Target: Nucleotidyltransferase domain-containing protein, from Bacteria: MGSLDQATLSADERTVLERFVDTLHLRLGDELDAVWLFGSRARGERVTALSDVDVLVIAKDATWSGSTRIHEALHDVAHEVALSKVAWAFSVHVHDSSWIDQRRAIESFFVAEVDRDHIDLTPA

Starting binder, a nanobody, numbered sequentially along the chain shown: QVQLQESGGGLVQPGGSLRLSCAASGSTSRILAMGWYRQPPGKQREWVATINKQGFPFYADSVKGRFAISRDNAKNTVYLQMNDLKPEDTAVYYCNAGQRGDSSWGQGTQVTVSS

Here is the predicted structure of the unmutated complex.
């Protein structure tokens, strides 16, 4: 698990990410189990034209409707600060904890990489 | 380079429906989001709807519940289904494709809602 200081985020990307996490905390409360930055940005890798800001949100409601509300939170925070174009490069993955536990139990490639690399952004 | 072609505009009575289409071509693998903006007569261009690369839709408050944005990835085409149209929806509608740090715009299609 890394530190946000090591992530390759622009100032604008960091602003959007931090506001997104705060808004998820506000809107979801106890329904939010975790927010993790992962992938190349969390590893501190050089930003390429195809490099996304990868975020995993573990939430109790990971249905399409629940996922839509989480994606709306990202859209809303970016829109409020005129950084919608920055948010377009975010890739937000939404799953509930049972899905994550199941994938961890079978050692899926996705969860193994996330568990290795992530930066924990989950509000206290 | 991404090129966008809108279609489907026209004249419709209040309460009616239209479906706009926007076909994207060129460097479409670089598109991060697609959406619709509109410019009412004498007013500034305003955001209407966006669909992100993961398929989640977002709407301006003024159209929520009446408009639906969708995307056919195989055709690189985004659609705007507009229902319960009101005179206030009269505008030139522009398709937008968002890329990292930039945007591509279509030429626009006129929608007129009038008795």
């Amino acid at each position: 698990m890394g530190s946000l200081d090591q992530a390759t985020l622009s100032a604008d990307e960091r602003t959007v990410l931090e506001r997104f996490v705060d808004t998820l905390h506000l809107r979801l409360g106890d329904e939010l189990d975790a927010v993790w930055l992962f992938g190349s940005r969390a590893r501190g890798e050089r930003v390429t034209a195809l490099s996304d800001v990868d975020v995993l949100v573990i939430a109790k409601d990971a249905t399409w409707s629940g996922s839509t509300r989480i994606h709306e939170a990202l859209h809303d925070v970016a829109h409020e600060v005129a950084l919608s174009k920055v948010a377009w490069a975010f890739s937000v993955h939404v799953h509930d904890s049972s899905w994550i536990d199941q994938r961890r139990a079978i050692e899926s490639f996705f969860v193994a990489e996330v568990d290795r690399d992530h930066i924990d952004l989950t509000p206290a | 380079q991404v090129q966008l072609q809108e279609s489907g505009g026209g004249l419709v009575q209040p309460g009616g429906s239209l479906r706009l289409s926007c076909a994207a071509s060129g460097s479409t693998s670089r598109i991060l989001a697609m959406g619709w903006y509109r410019q009412p007569p004498g007013k500034q261009r305003e955001w209407v709807a966006t669909i992100n690369k993961q398929g989640f839709p977002f709407y301006a408050d003024s159209v929520k519940g009446r408009f639906a944005i969708s995307r056919d990835n195989a055709k690189n085409t985004v659609y705007l289904q507009m229902n319960d149209l009101k005179p206030e929806d009269t505008a030139v509608y522009y398709c937008n494709a968002g890329q990292r740090g930039d945007s591509s715009w279509g030429q626009g299609t006129q929608v007129t809602v009038s008795s």

Every structure and every outcome below is computed, not measured: a change in binding means a shift in how favorably a structure prediction model rates that variant's interface.

## Design 1: N52L

The edit replaces Asn52, in the binder's CDR2, with leucine. In the starting design, which is the best design so far, Asn52 hydrogen-bonds to the target's His71, on a helix.

Regarding the target, the N52L variant is predicted to be a far worse binder than the best design so far. The model no longer settles on a placement it trusts, so no contacts can be read for Leu52. A likely reason is polarity: leucine's side chain is purely hydrocarbon and cannot replace the hydrogen bond to His71. The starting design stays in place.

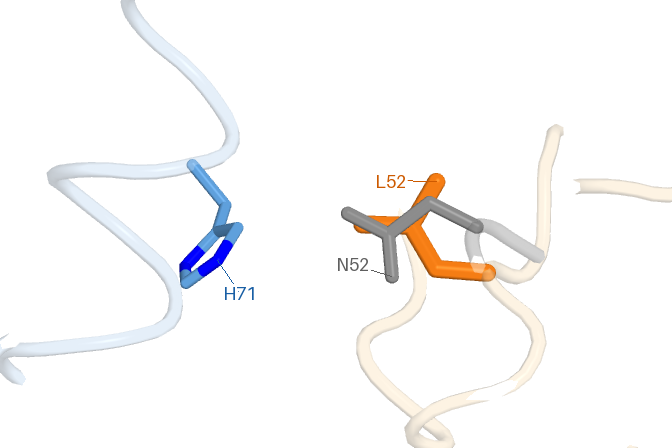
Close-up of N52L, with the old side chain in gray, the new one in orange and the target's His71 in blue. Only one of the repeated predictions is pictured each time, with dashes for its possible hydrogen bonds; the discussion ignores those that don't recur across predictions.

## Design 2: A33D, T50H

Two edits go in together. Ala33, in CDR1, packs against the target's Trp88 and becomes aspartate. Thr50, in CDR2, only grazes the same tryptophan and becomes histidine.

In terms of predicted binding, A33D with T50H is a large step backward from the best design so far. Neither new residue has a contact worth reading, because the pose itself is uncertain. One plausible reason is that aspartate brings a negative charge to a spot where a small, nonpolar side chain sat against an aromatic ring. Histidine is also bulkier than threonine, and the pair cannot be separated here. Neither edit is kept.

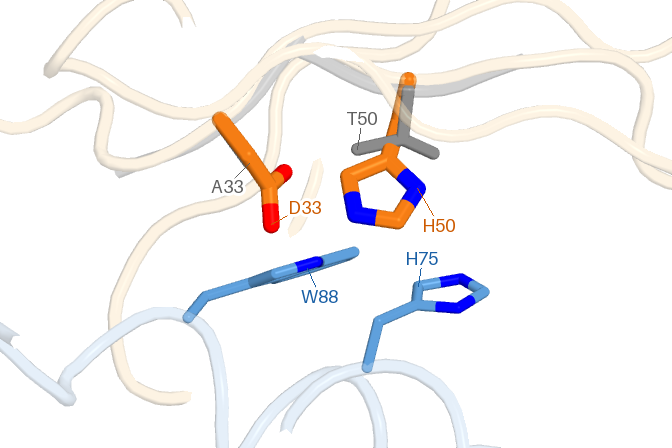
Close-up of A33D and T50H, the variant laid onto the earlier design's pose, with the target's His75 and Trp88.

## Design 3: F56Y, N96Q

Again two edits arrive together. Phe56, in CDR2, packs against four target residues on neighboring helical stretches: Trp64, Ser67, Thr68 and His71. It becomes tyrosine. Asn96, in CDR3, makes only slight contact with the target's Trp88 and becomes glutamine.

From what the model says, F56Y with N96Q likely enhances binding. Tyr56 keeps all four of Phe56's neighbors, and Gln96 now packs against Trp88. The longer glutamine side chain probably helps it reach the tryptophan, while tyrosine preserves the aromatic ring and adds a hydroxyl. How much each edit contributes is unknown. Both are carried forward, so the best design so far now has Tyr56 and Gln96.

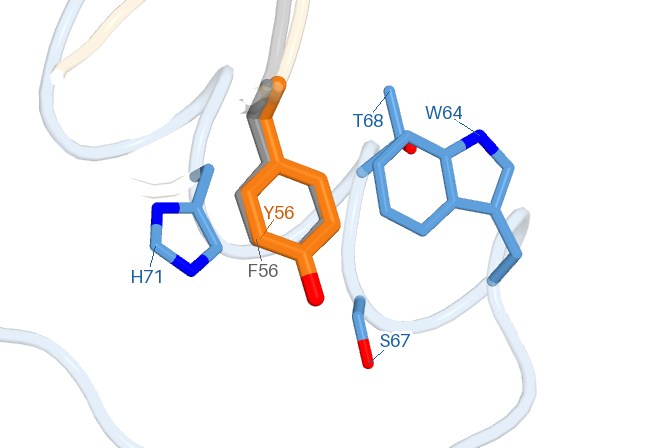
Close-up of F56Y, with the target's Trp64, Ser67, Thr68 and His71.

## Design 4: K53T

Lys53, in CDR2, becomes threonine. In the best design so far, Lys53 forms a salt bridge with the target's Asp52, and it both hydrogen-bonds to and packs against the target's Ser91.

Judged against the best design so far, K53T confers strongly diminished predicted binding to the target. Thr53 holds no steady contact with the target, and the binder's neighboring Gln54 loses its packing on His71. Charge offers the simplest explanation: threonine is short and neutral, so it cannot pair with Asp52 as lysine does. Lys53 remains.

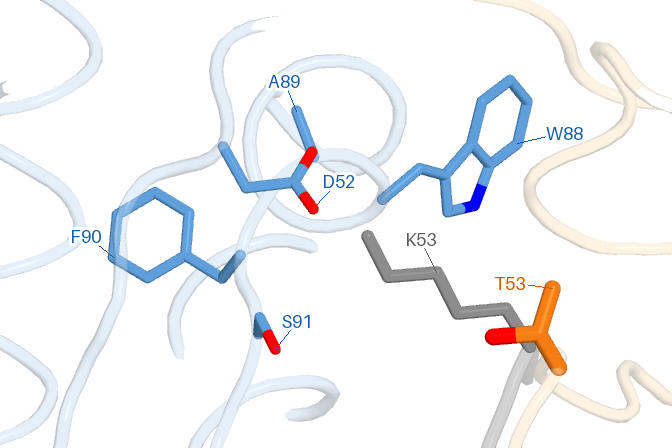
Close-up of K53T, with the target's Asp52, Trp88, Ala89, Phe90 and Ser91.

## Design 5: G98T

Gly98, in CDR3, becomes threonine. The glycine has no side chain and lies near the target's Trp88 with very little contact.

Predicted affinity for the target after G98T: reduced, by a clear but not drastic margin. Thr98 does pack against Trp88, and so do the binder's Thr50, Asn52 and Phe58. Meanwhile Lys53 loses its packing on the target's Ser91, and the binder's Arg100 loses a salt bridge with the target's Asp52. The lost charge pairing may outweigh the extra packing, though the contacts alone don't settle it. Gly98 is retained.

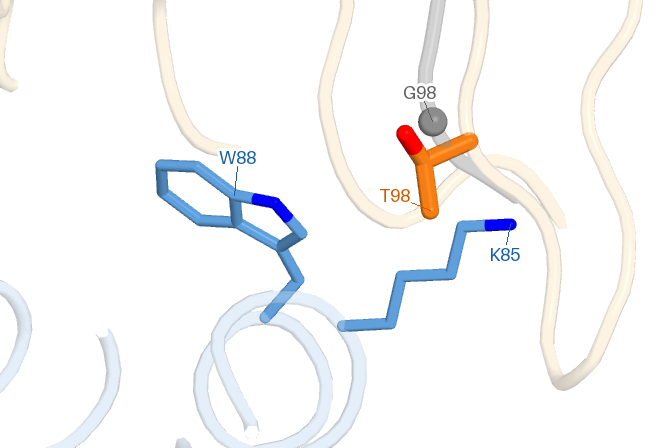
Close-up of G98T, with the target's Lys85 and Trp88.

## Design 6: Y56Q

The edit turns Tyr56, in CDR2, into glutamine. Tyr56 packs against the target's Trp64, Ser67, Thr68 and His71.

Regarding the target, the Y56Q variant is predicted to be a much worse binder than the best design so far. The model gives no placement firm enough to say what Gln56 touches. Glutamine is polar and has no ring, so it probably makes a poor substitute for tyrosine beside Trp64 and His71, which are both aromatic. Tyr56 stays.

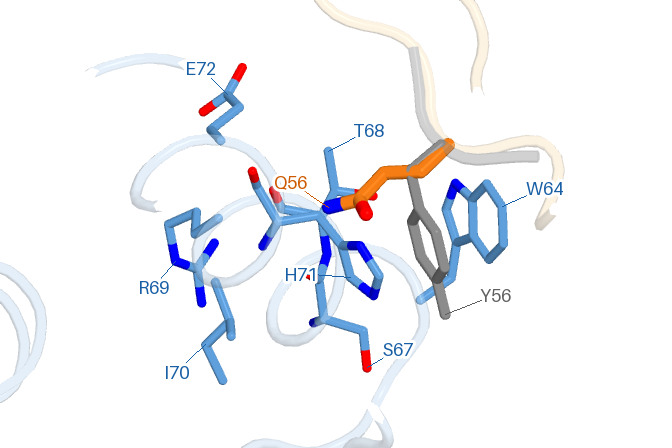
Close-up of Y56Q, the variant laid onto the earlier design's pose, with the target's Trp64, Ser67, Thr68, Arg69, Ile70, His71 and Glu72.

## Design 7: P57I

Pro57, also in CDR2, becomes isoleucine. The proline sits between Tyr56 and Phe58 in the binder and has only faint contact with the target's Trp64 and Thr68.

In terms of predicted binding, P57I is a large step backward from the best design so far. The modelled pose becomes unreliable, leaving no contacts to interpret for Ile57. Since Pro57 touches so little, lost contact seems an unlikely cause. Proline is unusually rigid, and isoleucine may let this stretch of CDR2 shift, but that is only an inference. Pro57 is kept.

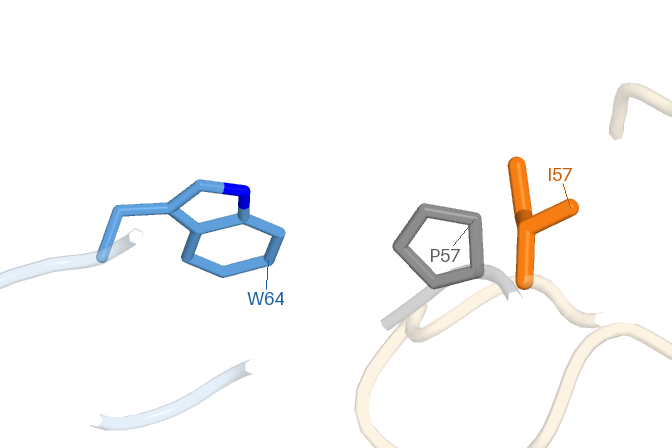
Close-up of P57I, with the target's Trp64.

## Design 8: Y56S

Position 56 is edited again, this time from tyrosine to serine. The tyrosine still packs against the target's Trp64, Ser67, Thr68 and His71.

From what the model says, Y56S likely diminishes binding, and by a large amount. Once more the placement is too uncertain to assign contacts to the new residue. Serine keeps a hydroxyl but loses the whole ring, which suggests that the hydroxyl alone cannot do this position's work. The best design so far is unchanged.

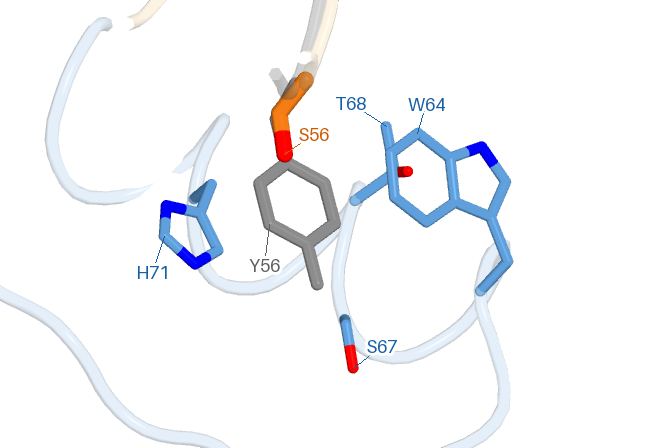
Close-up of Y56S, the variant laid onto the earlier design's pose, with the target's Trp64, Ser67, Thr68 and His71.

## Design 9: S103D

Ser103, toward the end of CDR3, becomes aspartate. The serine makes only marginal contact with the target's Trp88.

Judged against the best design so far, S103D confers improved predicted binding to the target. Asp103 forms a salt bridge with the target's Lys85, and the backbones of the binder's Gln99 and Gly101 now hydrogen-bond to that same lysine. Lys53 gives up its packing on the target's Ser91. The likely reason is opposite charge: aspartate is negative and Lys85 positive. S103D is carried forward.

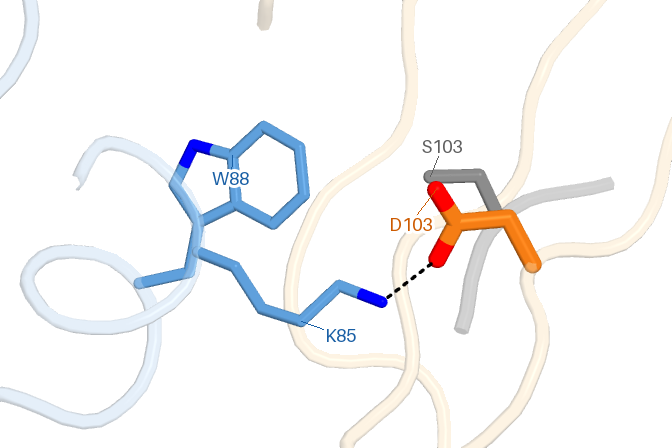
Close-up of S103D, with the target's Lys85 and Trp88.

## Design 10: G98Y

Gly98 in CDR3 is edited to tyrosine. As before, the glycine scarcely meets the target's Trp88.

Predicted affinity for the target after G98Y: greatly reduced. Tyr98 packs against both Lys85 and Trp88, and the binder's Leu32 gains packing on the target's Ala89. However, the backbone hydrogen bonds from Gln99 and Gly101 to Lys85 vanish, as does Arg100's packing on the target's Ala49. A large side chain probably disturbs the loop around it, costing more than its own contacts return. Gly98 stays.

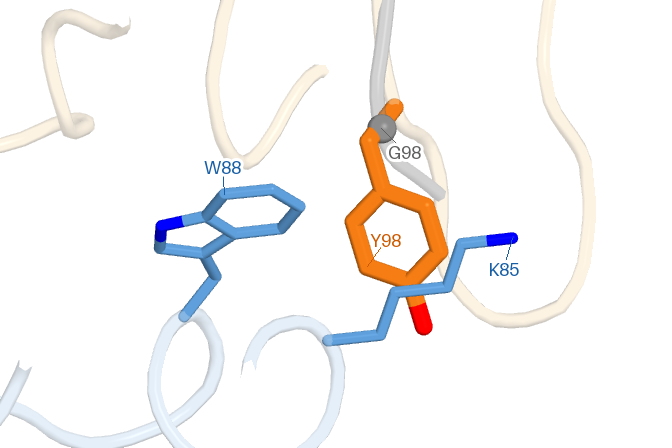
Close-up of G98Y, with the target's Lys85 and Trp88.

## Design 11: Y56L

Tyr56 becomes leucine. The residue being replaced packs against the target's Trp64, Ser67, Thr68 and His71.

Regarding the target, the Y56L variant is predicted to be a far worse binder than the best design so far. The model cannot place the complex with confidence, so Leu56 has no dependable contacts. Leucine is greasy and fairly large but not aromatic, which suggests that hydrophobic bulk by itself is not enough here. Tyr56 remains in place.

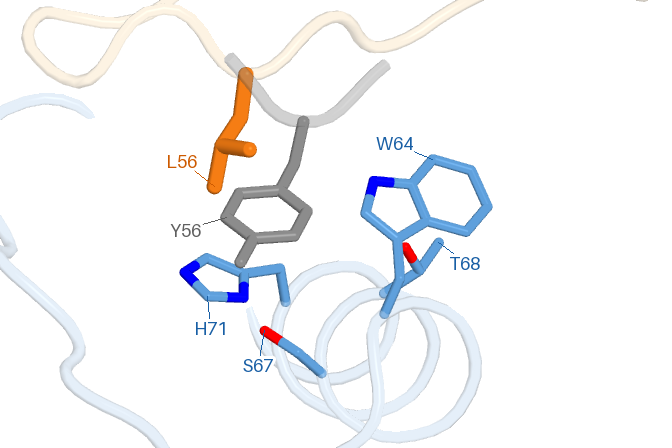
Close-up of Y56L, with the target's Trp64, Ser67, Thr68 and His71.

## Design 12: N52A, P57R

Two CDR2 edits are made at once. Asn52, hydrogen-bonded to the target's His71, becomes alanine. Pro57, which lightly brushes the target's Trp64, becomes arginine.

In terms of predicted binding, N52A with P57R is a large step backward from the best design so far. The pose is again too uncertain to read either new residue. Alanine cannot make the side-chain hydrogen bond that asparagine makes, which may account for part of the loss. Arginine also replaces a rigid residue with a long, charged one, and the shares can't be divided. Neither edit is kept.

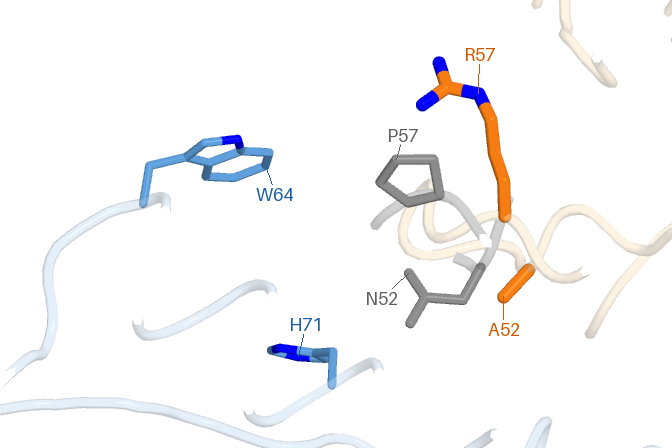
Close-up of N52A and P57R, with the target's Trp64 and His71.

## Design 13: Q99W

Gln99, in CDR3, becomes tryptophan. Gln99 meets the target through its backbone, which hydrogen-bonds to Lys85.

From what the model says, Q99W likely diminishes binding, to a moderate degree. Trp99 has only a trace of contact with the target's Trp88. Its backbone bond to Lys85 is gone, and so is Gly101's. There are gains elsewhere in the binder: Leu32 packs against the target's Ala89, Lys64 forms a salt bridge with Glu72, and Gln96 packs against Trp88. The bulk of tryptophan may shift the loop away from Lys85. Gln99 is retained.

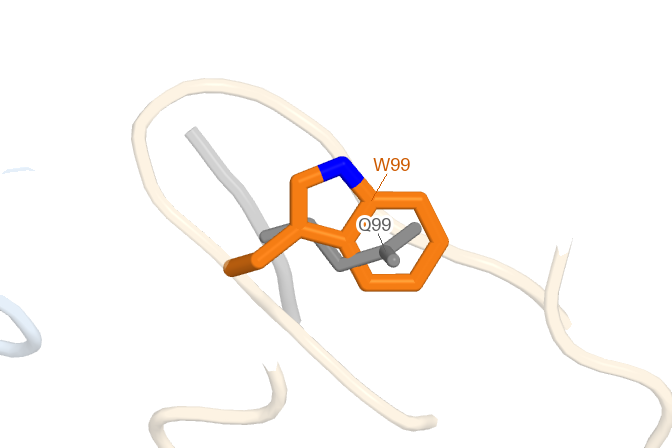
Close-up of Q99W, where no target residue is close enough to be drawn.

## Design 14: G55L

Gly55, in CDR2, becomes leucine. The glycine has only slight contact with the target's Trp64.

Judged against the best design so far, G55L confers no real change in predicted binding to the target. Leu55 touches Trp64 just as lightly as glycine did. The added side chain apparently finds no new partner on the target, which fits the flat result. With nothing gained, the edit is not carried forward.

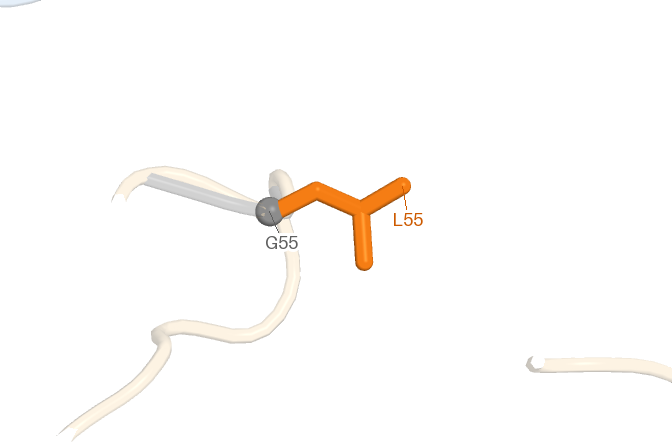
Close-up of G55L, where no target residue is close enough to be drawn.

## Design 15: F58Y

Phe58, at the far end of CDR2, becomes tyrosine. Phe58 packs against the target's His71, Glu72 and His75, all on one helix.

Predicted affinity for the target after F58Y: improved. Tyr58 still packs against His75 and now hydrogen-bonds to Trp88, though its packing on His71 and Glu72 is no longer seen. The hydroxyl is the likely reason, since phenylalanine's side chain cannot form a hydrogen bond of this kind. F58Y is carried forward, joining Tyr56, Gln96 and Asp103.

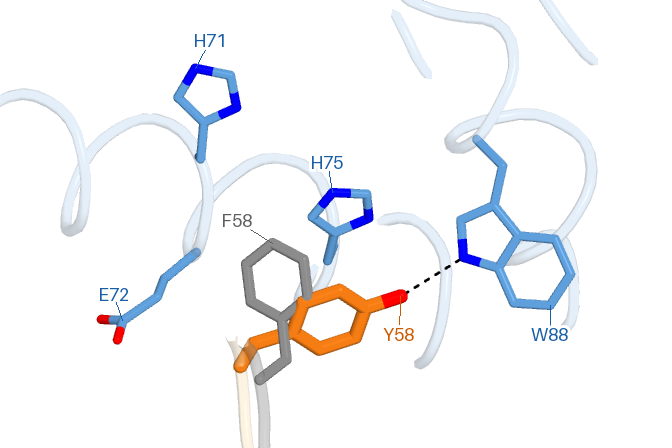
Close-up of F58Y, with the target's His71, Glu72, His75 and Trp88.

## Design 16: Q54E, G98W

The next pair spans two loops. Gln54, in CDR2, packs against the target's His71, Ser91 and Val92, and its side chain hydrogen-bonds to the backbone of Val92. It becomes glutamate. Gly98, in CDR3, barely meets the target's Trp88 and becomes tryptophan.

Regarding the target, the variant with Q54E and G98W is predicted to be a far worse binder than the best design so far. No trustworthy placement emerges for either new residue. Tryptophan puts great bulk where glycine had none, and glutamate adds a negative charge; either could contribute, and this design doesn't isolate them. Gln54 and Gly98 both stay.

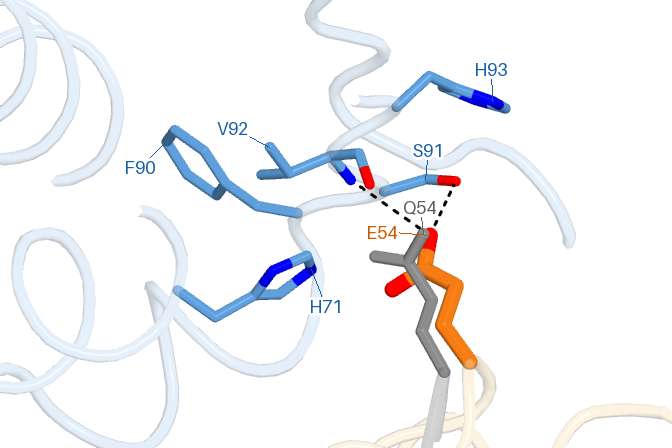
Close-up of Q54E, with the target's His71, Phe90, Ser91, Val92 and His93.

## Design 17: K53M

Lys53 becomes methionine. In the best design so far, the lysine forms its salt bridge with the target's Asp52 and hydrogen-bonds to the backbone of the target's Trp88.

In terms of predicted binding, K53M is a large step backward from the best design so far. Met53 keeps no steady hold on the target, and Gln54 loses its packing on His71, Ser91 and Val92. Leu32 gains packing on the target's Ala89. Methionine is long like lysine but uncharged, so the missing positive charge is the likely cause. Lys53 stays.

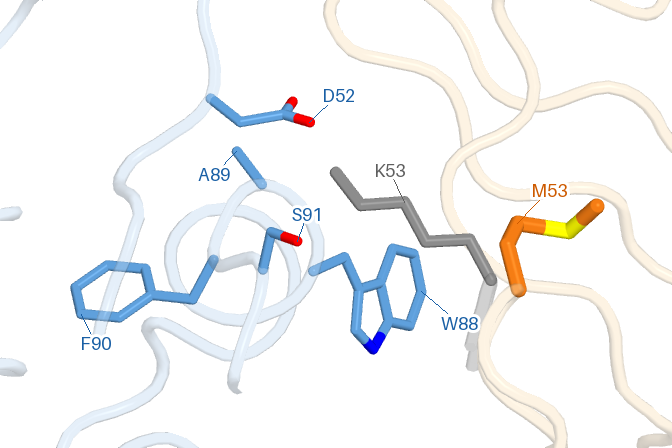
Close-up of K53M, with the target's Asp52, Trp88, Ala89, Phe90 and Ser91.

## Design 18: Y58L

Tyr58 becomes leucine. The tyrosine packs against the target's His75 and hydrogen-bonds to Trp88.

From what the model says, Y58L likely diminishes binding, and strongly. Leu58 packs against Glu72 and His75, but the hydrogen bond to Trp88 is lost. Leucine has neither an aromatic ring nor a polar group, so it probably cannot replace what tyrosine offers here. Tyr58 is kept.

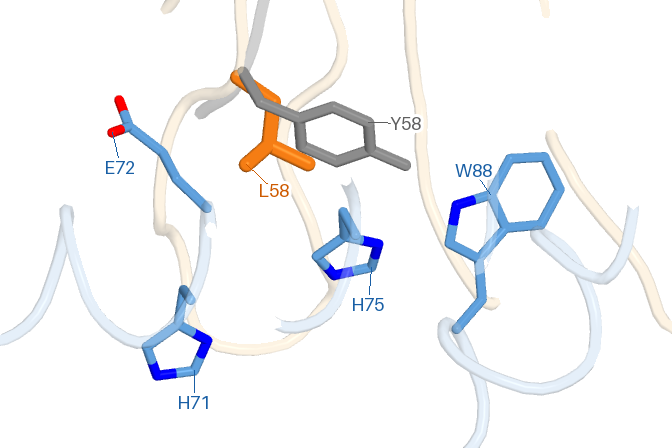
Close-up of Y58L, with the target's His71, Glu72, His75 and Trp88.

## What this target wants from a binder

The overall best is the design carrying F56Y, N96Q, S103D and F58Y, predicted to bind far better than the starting design: QVQLQESGGGLVQPGGSLRLSCAASGSTSRILAMGWYRQPPGKQREWVATINKQGYPYYADSVKGRFAISRDNAKNTVYLQMNDLKPEDTAVYYCQAGQRGDDSWGQGTQVTVSS

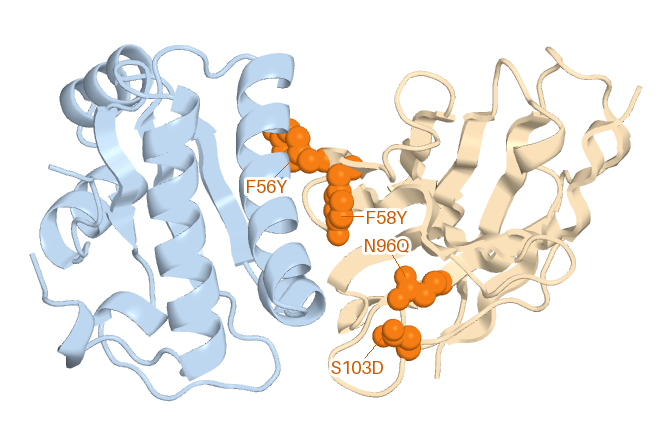
The whole final complex, with the target in pale blue, the binder in pale orange and the side chains that differ from the start as orange spheres.

The predictions favor a CDR2 that combines aromatic, polar and positively charged side chains. Position 56 wants an aromatic ring against the target's Trp64, Ser67, Thr68 and His71: glutamine, serine and leucine all fare far worse there. Tyrosine is in the best design, but its advantage over phenylalanine was only seen alongside N96Q. Position 58 favors tyrosine, with ring and hydroxyl together, over phenylalanine and, by a wide margin, leucine.

Position 53 wants lysine's positive charge facing the target's Asp52; neither short threonine nor long methionine is an adequate stand-in. Position 52 favors asparagine, which can hydrogen-bond to His71. Leucine alone is predicted to be very costly there, while alanine was tried only together with P57R. Proline at 57 looks worth keeping even though it touches little, whereas position 55 tolerates leucine without benefit.

In CDR3, a negative charge at position 103 suits the target's Lys85. The nearby loop is best left slim: every larger residue tried at Gly98 does worse, although tryptophan came paired with Q54E, and tryptophan at position 99 costs backbone hydrogen bonds to Lys85.

Some advice stays tentative. Ala33 and Gln54 make sensible contacts in the best design, but their edits were tested only in pairs. Leu32 and Arg100 also contribute to the modelled interface, yet neither was varied.

The broader lesson is that new contacts do not guarantee a better prediction. Threonine and tyrosine at position 98 both pack against Trp88, and both designs still lose ground. The predictions favor adding a matched charge or a hydrogen bond while leaving the established contacts undisturbed.